Designing a nanobody against a bacterial nucleotidyltransferase domain

The target is a bacterial polymerase beta nucleotidyltransferase domain-containing protein.

Target sequence: MLKTELCRDDDLIIETLRGALPDLAAIYRFGSTATGQAGKDSDVDIAVLPAAPLDPTFRWTLQERLAVALHRSVDLVDLLQASTVMRMQVLESAILLFDGGPAARLRFETAACSGYARLNEERRAILDQVRREGTVYGR

Starting nanobody, numbered sequentially along its chain: QVQLQESGGGLVQAGGSLRLSCAASGSLFSLYVMGWYRQAPGKQREFVAISVGGLTSYAGSVKGRFTISRDNAKNTVYLQMNSLEPEDTAVYYCNVLRYGGDYWGQGTQVTVSA

In silico complex, binder last:
């Protein structure tokens, strides 16, 4: 059971982010603290789905504020600005901490999965071409 | 915009107590991420305490001696400082983190004499 990775500080994460970022659609915890792989000194990986892309300076301020409040290093990801790969990495390990906009969240999650599937199709085609050209090595 | 006004600083003997106050403007005060920081001469500003949604966290150096609290009816956050030590001497700043800004008060001086 992976429930042992539930951080006792999740309420602090939720309340800090909701206080600082009104109209959040979602908050996720991901990475090692979500999968049960974390030690006490592990980074806390947090992702948000905000109403609009976060100002980079304000995102850094939030990250630092969470770090001092939690007494741990924090990485804060803005999912509106994350790459397709990063979005899927977050969603693969995520624990949903807060669901403030279910419709917007579901649209985002669906779009992220569809985008990743298309990226994998493109990668497969490229890899198949390399494999053909590389596997003619004995020619 | 959030405007912050701190008060309650002063001179106190070691072992004594002070209560700092920070009045905040704006609606939805109960949702504000409120904190206290301090800066001693020649040092960087350091975290003291944070309050959000009824939850609190403290720097290790003040845990058990300082208590952050709120009065939502007065839009005010407090820092009760007990068992003060000379090392607590600093300018204490109130802080609010809210979308659109990271707001700071002007600071209030706390001096703890031996």
């Amino acid at each position: 059971m992976l429930k042992t990775e539930l951080c006792r500080d999740d309420d602090l994460i939720i309340e800090t982010l909701r206080g600082a970022l009104p109209d959040l659609a979602a908050i996720y915890r991901f990475g090692s603290t979500a999968t049960g792989q974390a030690g006490k000194d592990s980074d806390v990986d947090i992702a948000v789905l905000p109403a609009a892309p976060l100002d980079p300076t304000f995102r850094w301020t939030l990250q630092e504020r969470l770090a001092v409040a939690l007494h741990r290093s924090v990485d804060l990801v803005d999912l509106l600005q994350a790459s397709t790969v990063m979005r899927m990495q977050v969603l693969e390990s995520a624990i949903l901490l807060f669901d403030g906009g279910p419709a917007a969240r579901l649209r985002f999650e669906t779009a992220a999965c569809s985008g990743y599937a298309r990226l994998n199709e493109e990668r497969r085609a490229i890899l198949d071409q390399v494999r053909r050209e590389g596997t003619v090595y004995g020619r | 915009q959030v405007q912050l006004q701190e008060s309650g600083g002063g001179l106190v003997q070691a072992g004594g107590s002070l209560r700092l106050s920070c009045a905040a403007s704006g609606s939805l005060f109960s949702l504000y991420v409120m904190g206290w920081y301090r800066q001693a001469p020649g040092k960087q500003r350091e975290f003291v305490a944070i309050s959000v949604g009824g939850l609190t966290s403290y720097a290790g150096s003040v845990k058990g001696r300082f208590t952050i609290s709120r009065d939502n009816a007065k839009n005010t956050v407090y820092l009760q400082m007990n068992s003060l030590e000379p090392e607590d001497t600093a300018v204490y700043y109130c802080n609010v983190l809210r979308y659109g800004g990271d707001y700071w008060g002007q600071g209030t001086q706390v001096t703890v004499s031996a």

All structures and binding effects described here come from prediction, and none has been measured.

What does V52Y+L55R do to the starting nanobody, our first template? In CDR2, Val52 rests on the target's Glu15 and Thr16, and Leu55 on its Asp11, Leu12 and Glu15. The candidate comes out far behind in the prediction, with no reliable binding pose. A bulky ring or a long, charged side chain may fit poorly against this helix, but either mutation could be responsible.

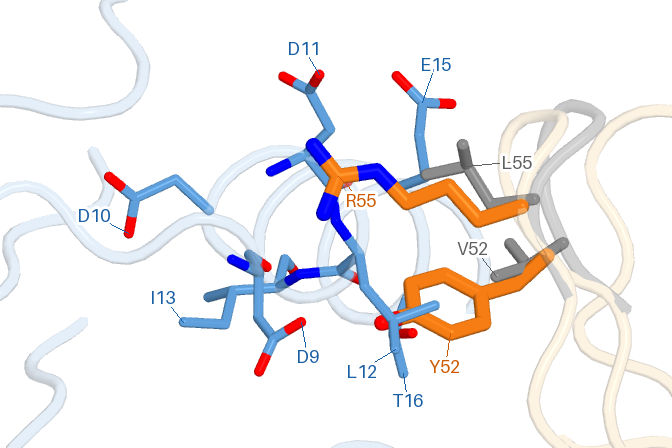
V52Y+L55R overlaid on the template's pose near target Asp11, Leu12, Glu15 and Thr16, with old side chains gray, new ones orange and target residues blue. Throughout, dashed lines are the polar contacts of just the one model drawn; some don't hold up in repeat predictions, and the text doesn't count them.

How does S57R+G100W fare? Ser57 in CDR2 lies against the target's Ala69 and hydrogen-bonds to its backbone and to His71, while Gly100 in CDR3 only grazes target Phe58. The result is a predicted gain, and this candidate becomes the template. Arg57 forms a salt bridge with the target's Asp9 and leans on Leu12. Trp100 covers target Leu21, Pro22, Leu54 and Phe58 and makes a backbone hydrogen bond with Ala20. Elsewhere, the binder's Tyr37 loses its hydrogen bond to target Arg65. Pairing charges and covering a hydrophobic patch could both help, though their shares cannot be separated.

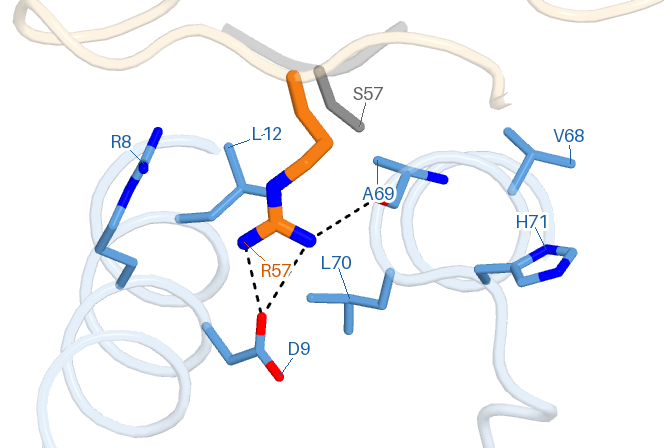
S57R beside target Asp9, Leu12, Ala69 and His71.

What happens with V52Y+G101M? Val52 now contacts target Glu15, and Gly101 in CDR3 sits at the edge of target Phe58. A large predicted loss follows, and no dependable pose emerges. Tyr52 has now failed with different partners, which suggests crowding, although the loop may also need the flexibility of Gly101.

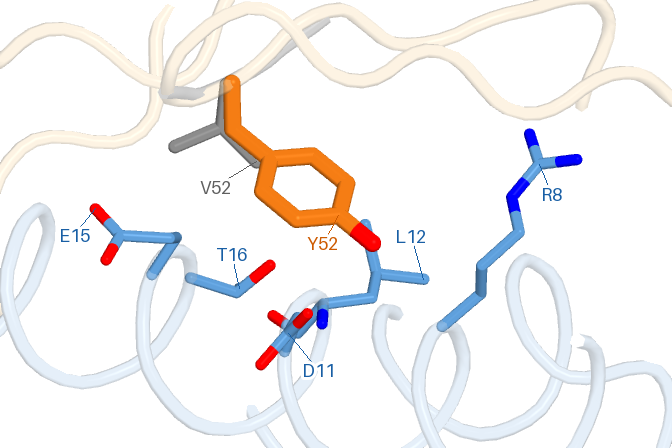
V52Y overlaid on the template's pose near target Leu12, Glu15 and Thr16.

Where does N95S+Y99L land? In CDR3, Asn95 hydrogen-bonds to target Arg65, while Tyr99 pairs its backbone with the target's Gly19 and Ala20 and lies against Leu21 and Pro22. The prediction puts it far behind, without a trustworthy pose. Serine may be too short to reach Arg65, and leucine may suit the loop poorly.

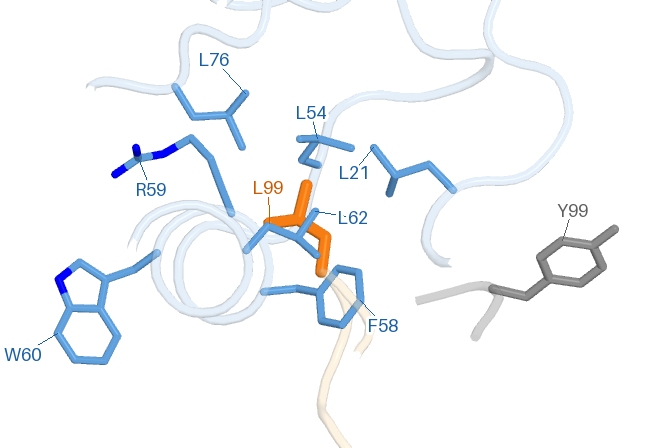
Y99L overlaid on the template's pose, with target Leu21, Leu54, Phe58 and Leu62.

What is the effect of L97Q+W100Q? Leu97 in CDR3 nestles against the target's Phe58 and Arg65, and Trp100 spans the patch from Leu21 to Phe58. This is a large predicted loss, with the nanobody's placement left uncertain. Both mutations bring polar amides to a largely hydrophobic surface, where burying them is probably costly.

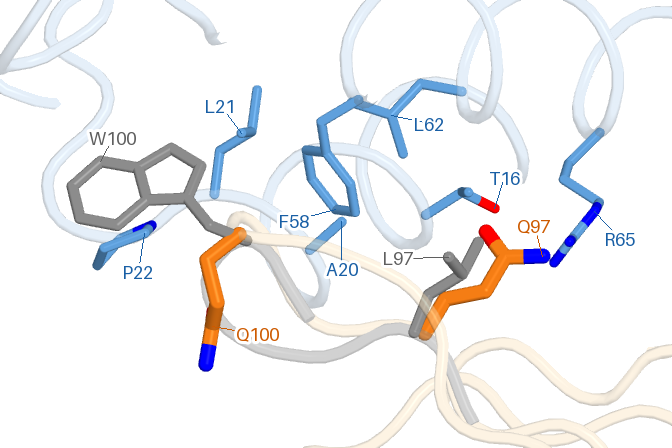
L97Q+W100Q overlaid on the template's pose near target Leu21, Pro22, Phe58 and Arg65.

How about L97Q+W100M, which replaces the same residues on either side of target Phe58? It too falls far behind in the prediction and finds no convincing pose. Keeping position 100 hydrophobic is therefore not enough: Gln97 may be harmful in itself, or methionine may be a poor substitute for a broad ring.

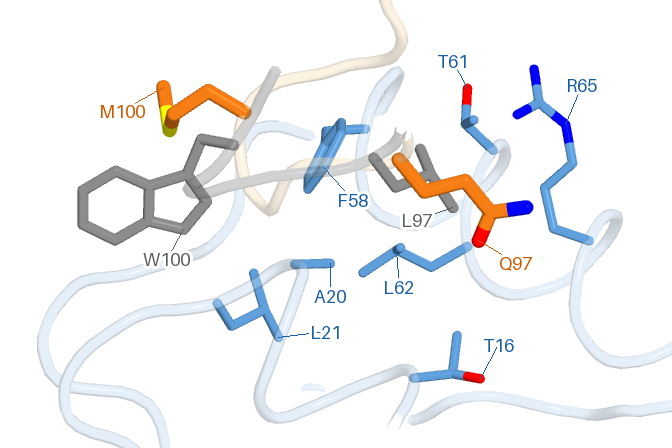
L97Q+W100M overlaid on the template's pose near target Leu21, Phe58, Leu62 and Arg65.

What comes of L97Q+R98G? Leu97 has its contacts with target Phe58 and Arg65, whereas its neighbor Arg98 only skims target Gly19 and Ala20. The predicted loss is large, and the pose is unresolved. Gln97 is common to three such losses, even with Trp100 intact, so it is the leading suspect. Glycine could also loosen the loop.

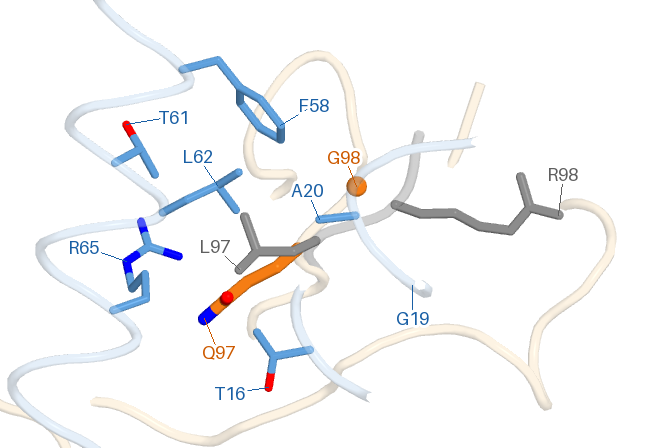
L97Q+R98G overlaid on the template's pose near target Gly19, Ala20, Phe58 and Arg65.

What does L31Q+Y99R change? Leu31 in CDR1 brushes target Gly19, and Tyr99 runs along the target from Gly19 to Pro22. The candidate comes out ahead in the prediction and is the new template. Gln31 stays peripheral. Arg99 keeps the backbone hydrogen bonds to Gly19 and Ala20 and the contact with Pro22, but no longer lies on Leu21, and the binder's Asp102 gains contact with target Thr61. These small shifts do not explain the gain, though polar side chains may suit such edge positions.

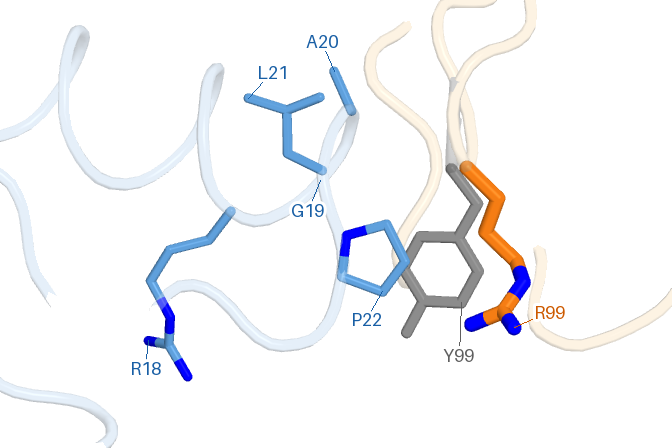
Y99R beside target Gly19, Ala20, Leu21 and Pro22.

How does V52E+R99K compare? Val52 sits on target Glu15, and Arg99 lies along the target's Gly19, Ala20 and Pro22. It brings a large predicted loss and no credible pose. Lysine preserves the charge at 99, so suspicion falls more on Glu52, which is longer than valine and could repel Glu15.

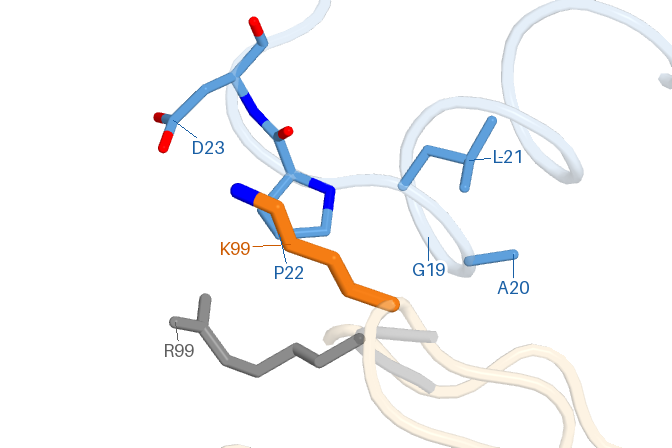
R99K overlaid on the template's pose near target Gly19, Ala20 and Pro22.

What follows from R99D+W100D? Both original residues bond to the target's backbone and touch its Pro22, and Trp100 also covers Leu21. The candidate ends up far behind in the prediction, with no secure pose. Aspartates could in principle keep the backbone bonds, but short, charged side chains are likely poor cover for a nonpolar patch.

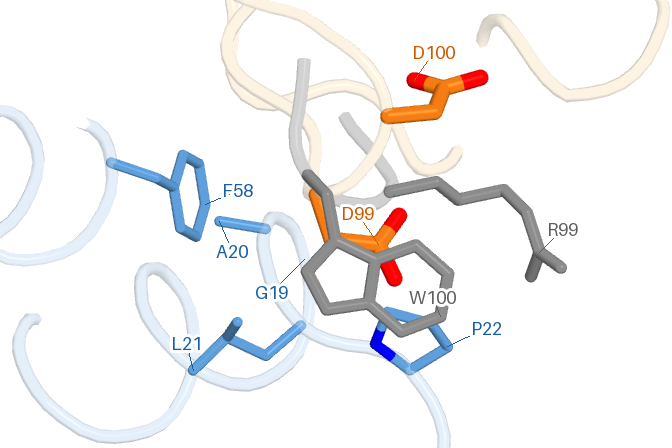
R99D+W100D with target Gly19, Ala20, Leu21, Pro22 and Phe58.

What does I50M+R98F bring? Ile50 in CDR2 now makes only glancing contact with the target's Leu12, Thr16 and Ala69, as does Arg98 with Gly19 and Ala20. There is a predicted gain, so both mutations enter the template. Met50 settles onto Leu12 and Thr16, while Phe98 remains marginal and the binder's Arg57 gives up a hydrogen bond to the backbone of target Arg8. Methionine's longer, flexible side chain plausibly fills a gap, although Phe98 may contribute too.

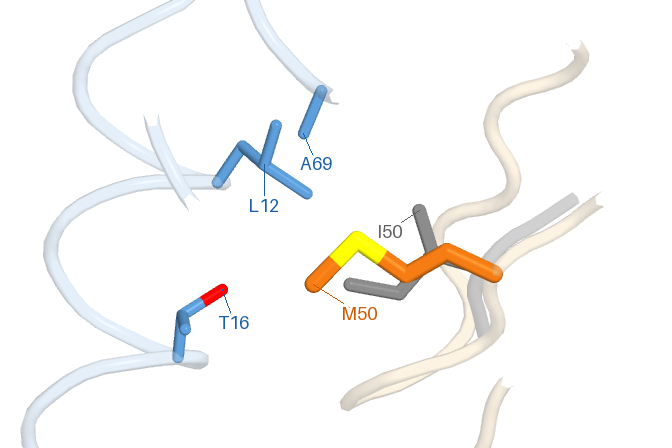
I50M beside target Leu12, Thr16 and Ala69.

Where does L55F+R99Y leave the design? Leu55 rests on the target's Asp11 and Leu12, and Arg99 follows its Gly19, Ala20 and Pro22. The prediction shows a large loss. Phe55 adds contact with target Glu15, and Tyr99 keeps the contacts arginine made. However, the binder's Leu97 and Trp100 both leave target Phe58, with Trp100 now touching target Ala52. Uncovering Phe58 may outweigh what the rings add.

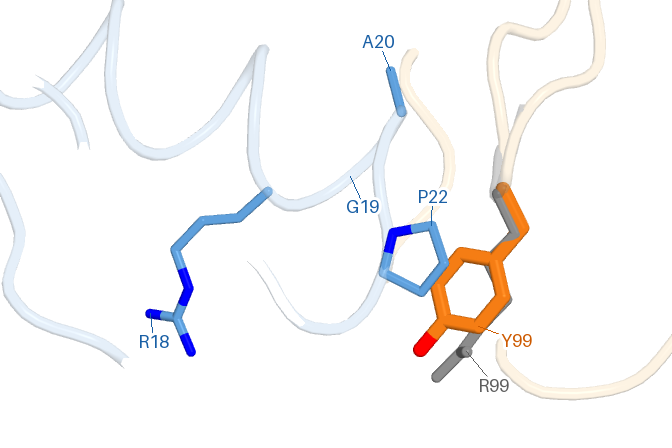
R99Y beside target Arg18, Gly19, Ala20 and Pro22.

What happens with V52K+Y58H? Val52 lies against target Glu15, and the binder's Tyr58 in CDR2 just reaches target His71. This candidate trails far behind in the prediction and has no reliable pose. Lysine could in principle pair with Glu15, yet it fares like glutamate, hinting that size or shape matters more than charge at 52. His58 may share the blame.

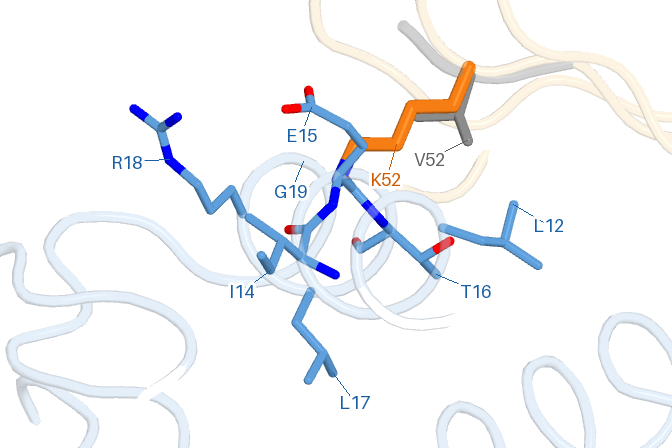
V52K overlaid on the template's pose near target Leu12, Glu15 and Thr16.

How does R57P+F98L turn out? Arg57 holds the salt bridge to target Asp9 and touches Leu12, while Phe98 skirts target Gly19 and Ala20. A large predicted loss results. Pro57 contacts Leu12 and Ala69 but cannot pair with Asp9, and Leu98 remains peripheral. The binder's Met50 also slips off target Thr16, and its Arg99 off Pro22. The missing salt bridge is a likely cause, perhaps compounded by proline's rigid backbone.

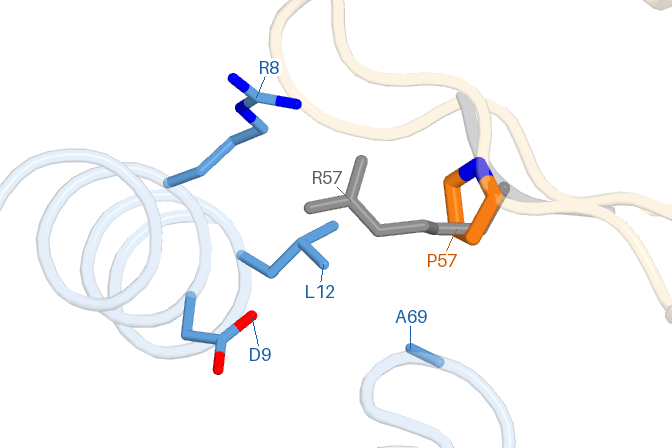
R57P beside target Arg8, Asp9, Leu12 and Ala69.

What about F98L+D102V? Phe98 has only its light contact with target Gly19 and Ala20, and Asp102 in CDR3 forms a salt bridge with target Arg65. The pair comes out far behind in the prediction, with no well-defined pose. Valine cannot balance the charge of Arg65, which probably matters, but Leu98 has now appeared in two losses and cannot be cleared.

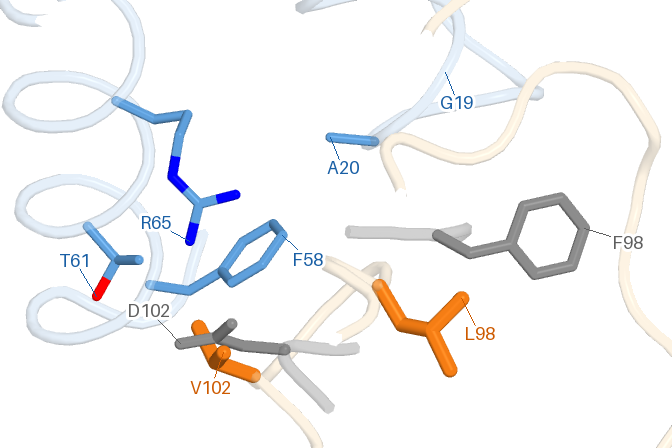
F98L+D102V with target Gly19, Ala20, Thr61 and Arg65.

What is the effect of R57I+D102I? Arg57 pairs with target Asp9, and Asp102 with target Arg65. The predicted loss is large. Ile57 touches the target's Ala69, and Ile102 its Phe58 and Thr61, but both salt bridges are gone. The new nonpolar contacts apparently do not replace them.

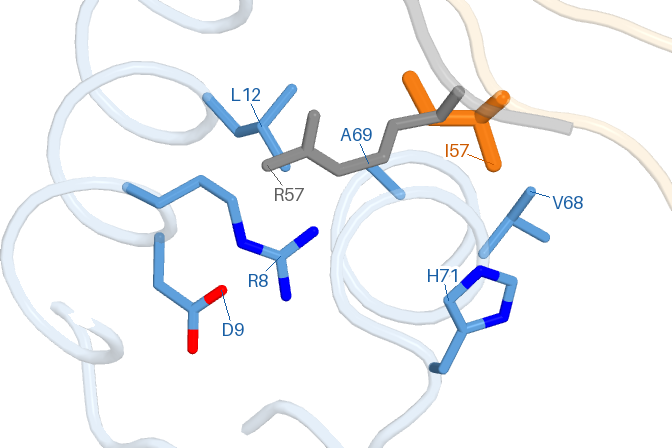
R57I beside target Asp9, Leu12, Val68 and Ala69.

How does V33E+L55F fare? Val33 in CDR1 sits on the target's Thr16 and Gly19, and Leu55 on its Asp11 and Leu12. It lands far behind in the prediction. Glu33 only grazes Thr16 and Arg65, forming no salt bridge, while Phe55 again extends to Glu15. The binder's Leu97 gains contact with target Ala20, but Met50 loses Thr16. Weaker packing around Thr16 is a plausible cause, and Phe55, present in an earlier loss, is also suspect.

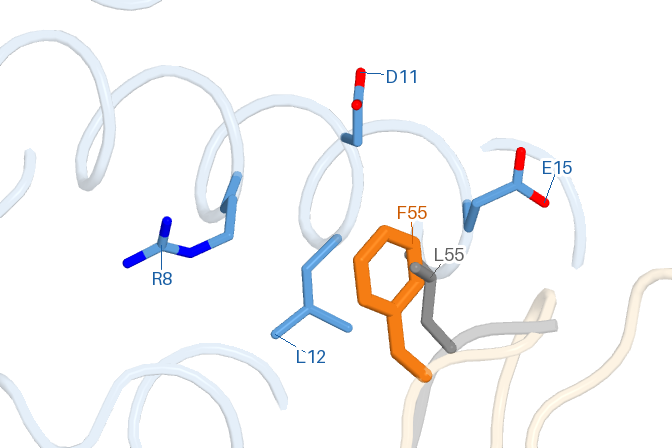
L55F beside target Arg8, Asp11, Leu12 and Glu15.

What comes of V52L+F98Y? Val52 contacts target Glu15, and Phe98 lies at the fringe of target Gly19 and Ala20. Conservative as they are, these mutations give a large predicted loss and no dependable pose. Every replacement tried at 52 is larger than valine and lacks its branch next to the backbone, consistent with a tight site. Each came with another mutation, however, here Tyr98.

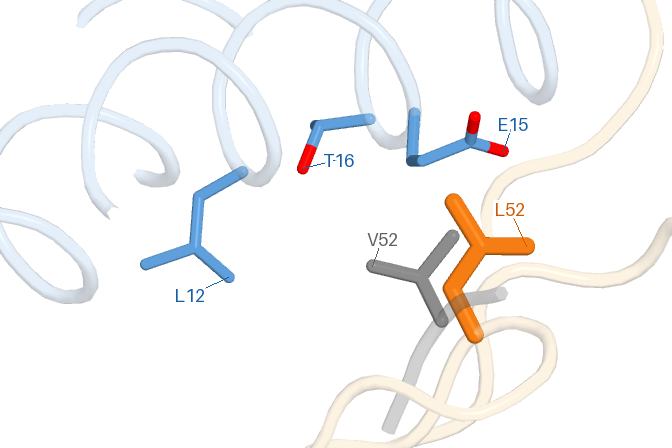
V52L overlaid on the template's pose near target Leu12, Glu15 and Thr16.

The best design overall carries L31Q+I50M+S57R+R98F+Y99R+G100W. It comes out far ahead of the starting nanobody in the prediction, and its interface is modelled with confidence.

Final sequence: QVQLQESGGGLVQAGGSLRLSCAASGSLFSQYVMGWYRQAPGKQREFVAMSVGGLTRYAGSVKGRFTISRDNAKNTVYLQMNSLEPEDTAVYYCNVLFRWGDYWGQGTQVTVSA

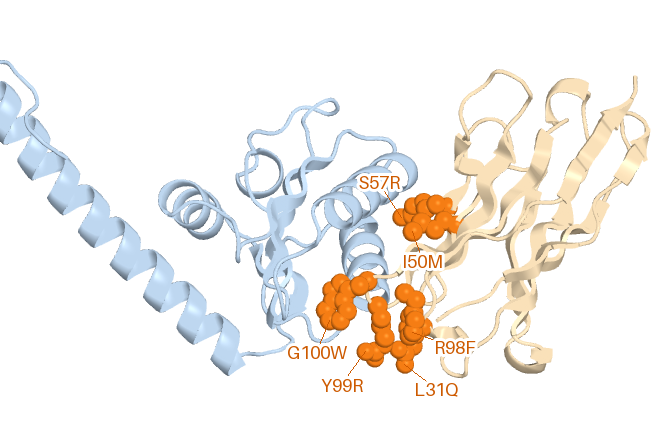
The final complex, with the target pale blue, the binder pale orange and side chains that differ from the start as orange spheres.

Because mutations were tested in pairs, the lessons for single positions are inferences. The predictions favor a hydrophobic center in CDR3, with Leu97 on the target's Phe58, Leu62 and Arg65 and a broad Trp100 over Leu21, Pro22 and Phe58. The backbone of Arg99 and Trp100 pairs with the target's Gly19 and Ala20. They also favor complementary charges: Arg57 for target Asp9, and Asp102 for target Arg65, which also contacts the binder's Asn95 and Tyr37.

Along the target helix from Asp11 to Gly19, the predictions prefer well-fitted nonpolar side chains: compact Val33 and Val52, flexible Met50, and Leu55. Framework Phe47 adds contact with target Val68, while Gln31 and Phe98 are retained with no clear interface role. They argue against enlarging position 52, putting a charge at 33 or a bulky or charged group at 55, making 97 or 100 polar, and trading the salt bridges for hydrophobic contact.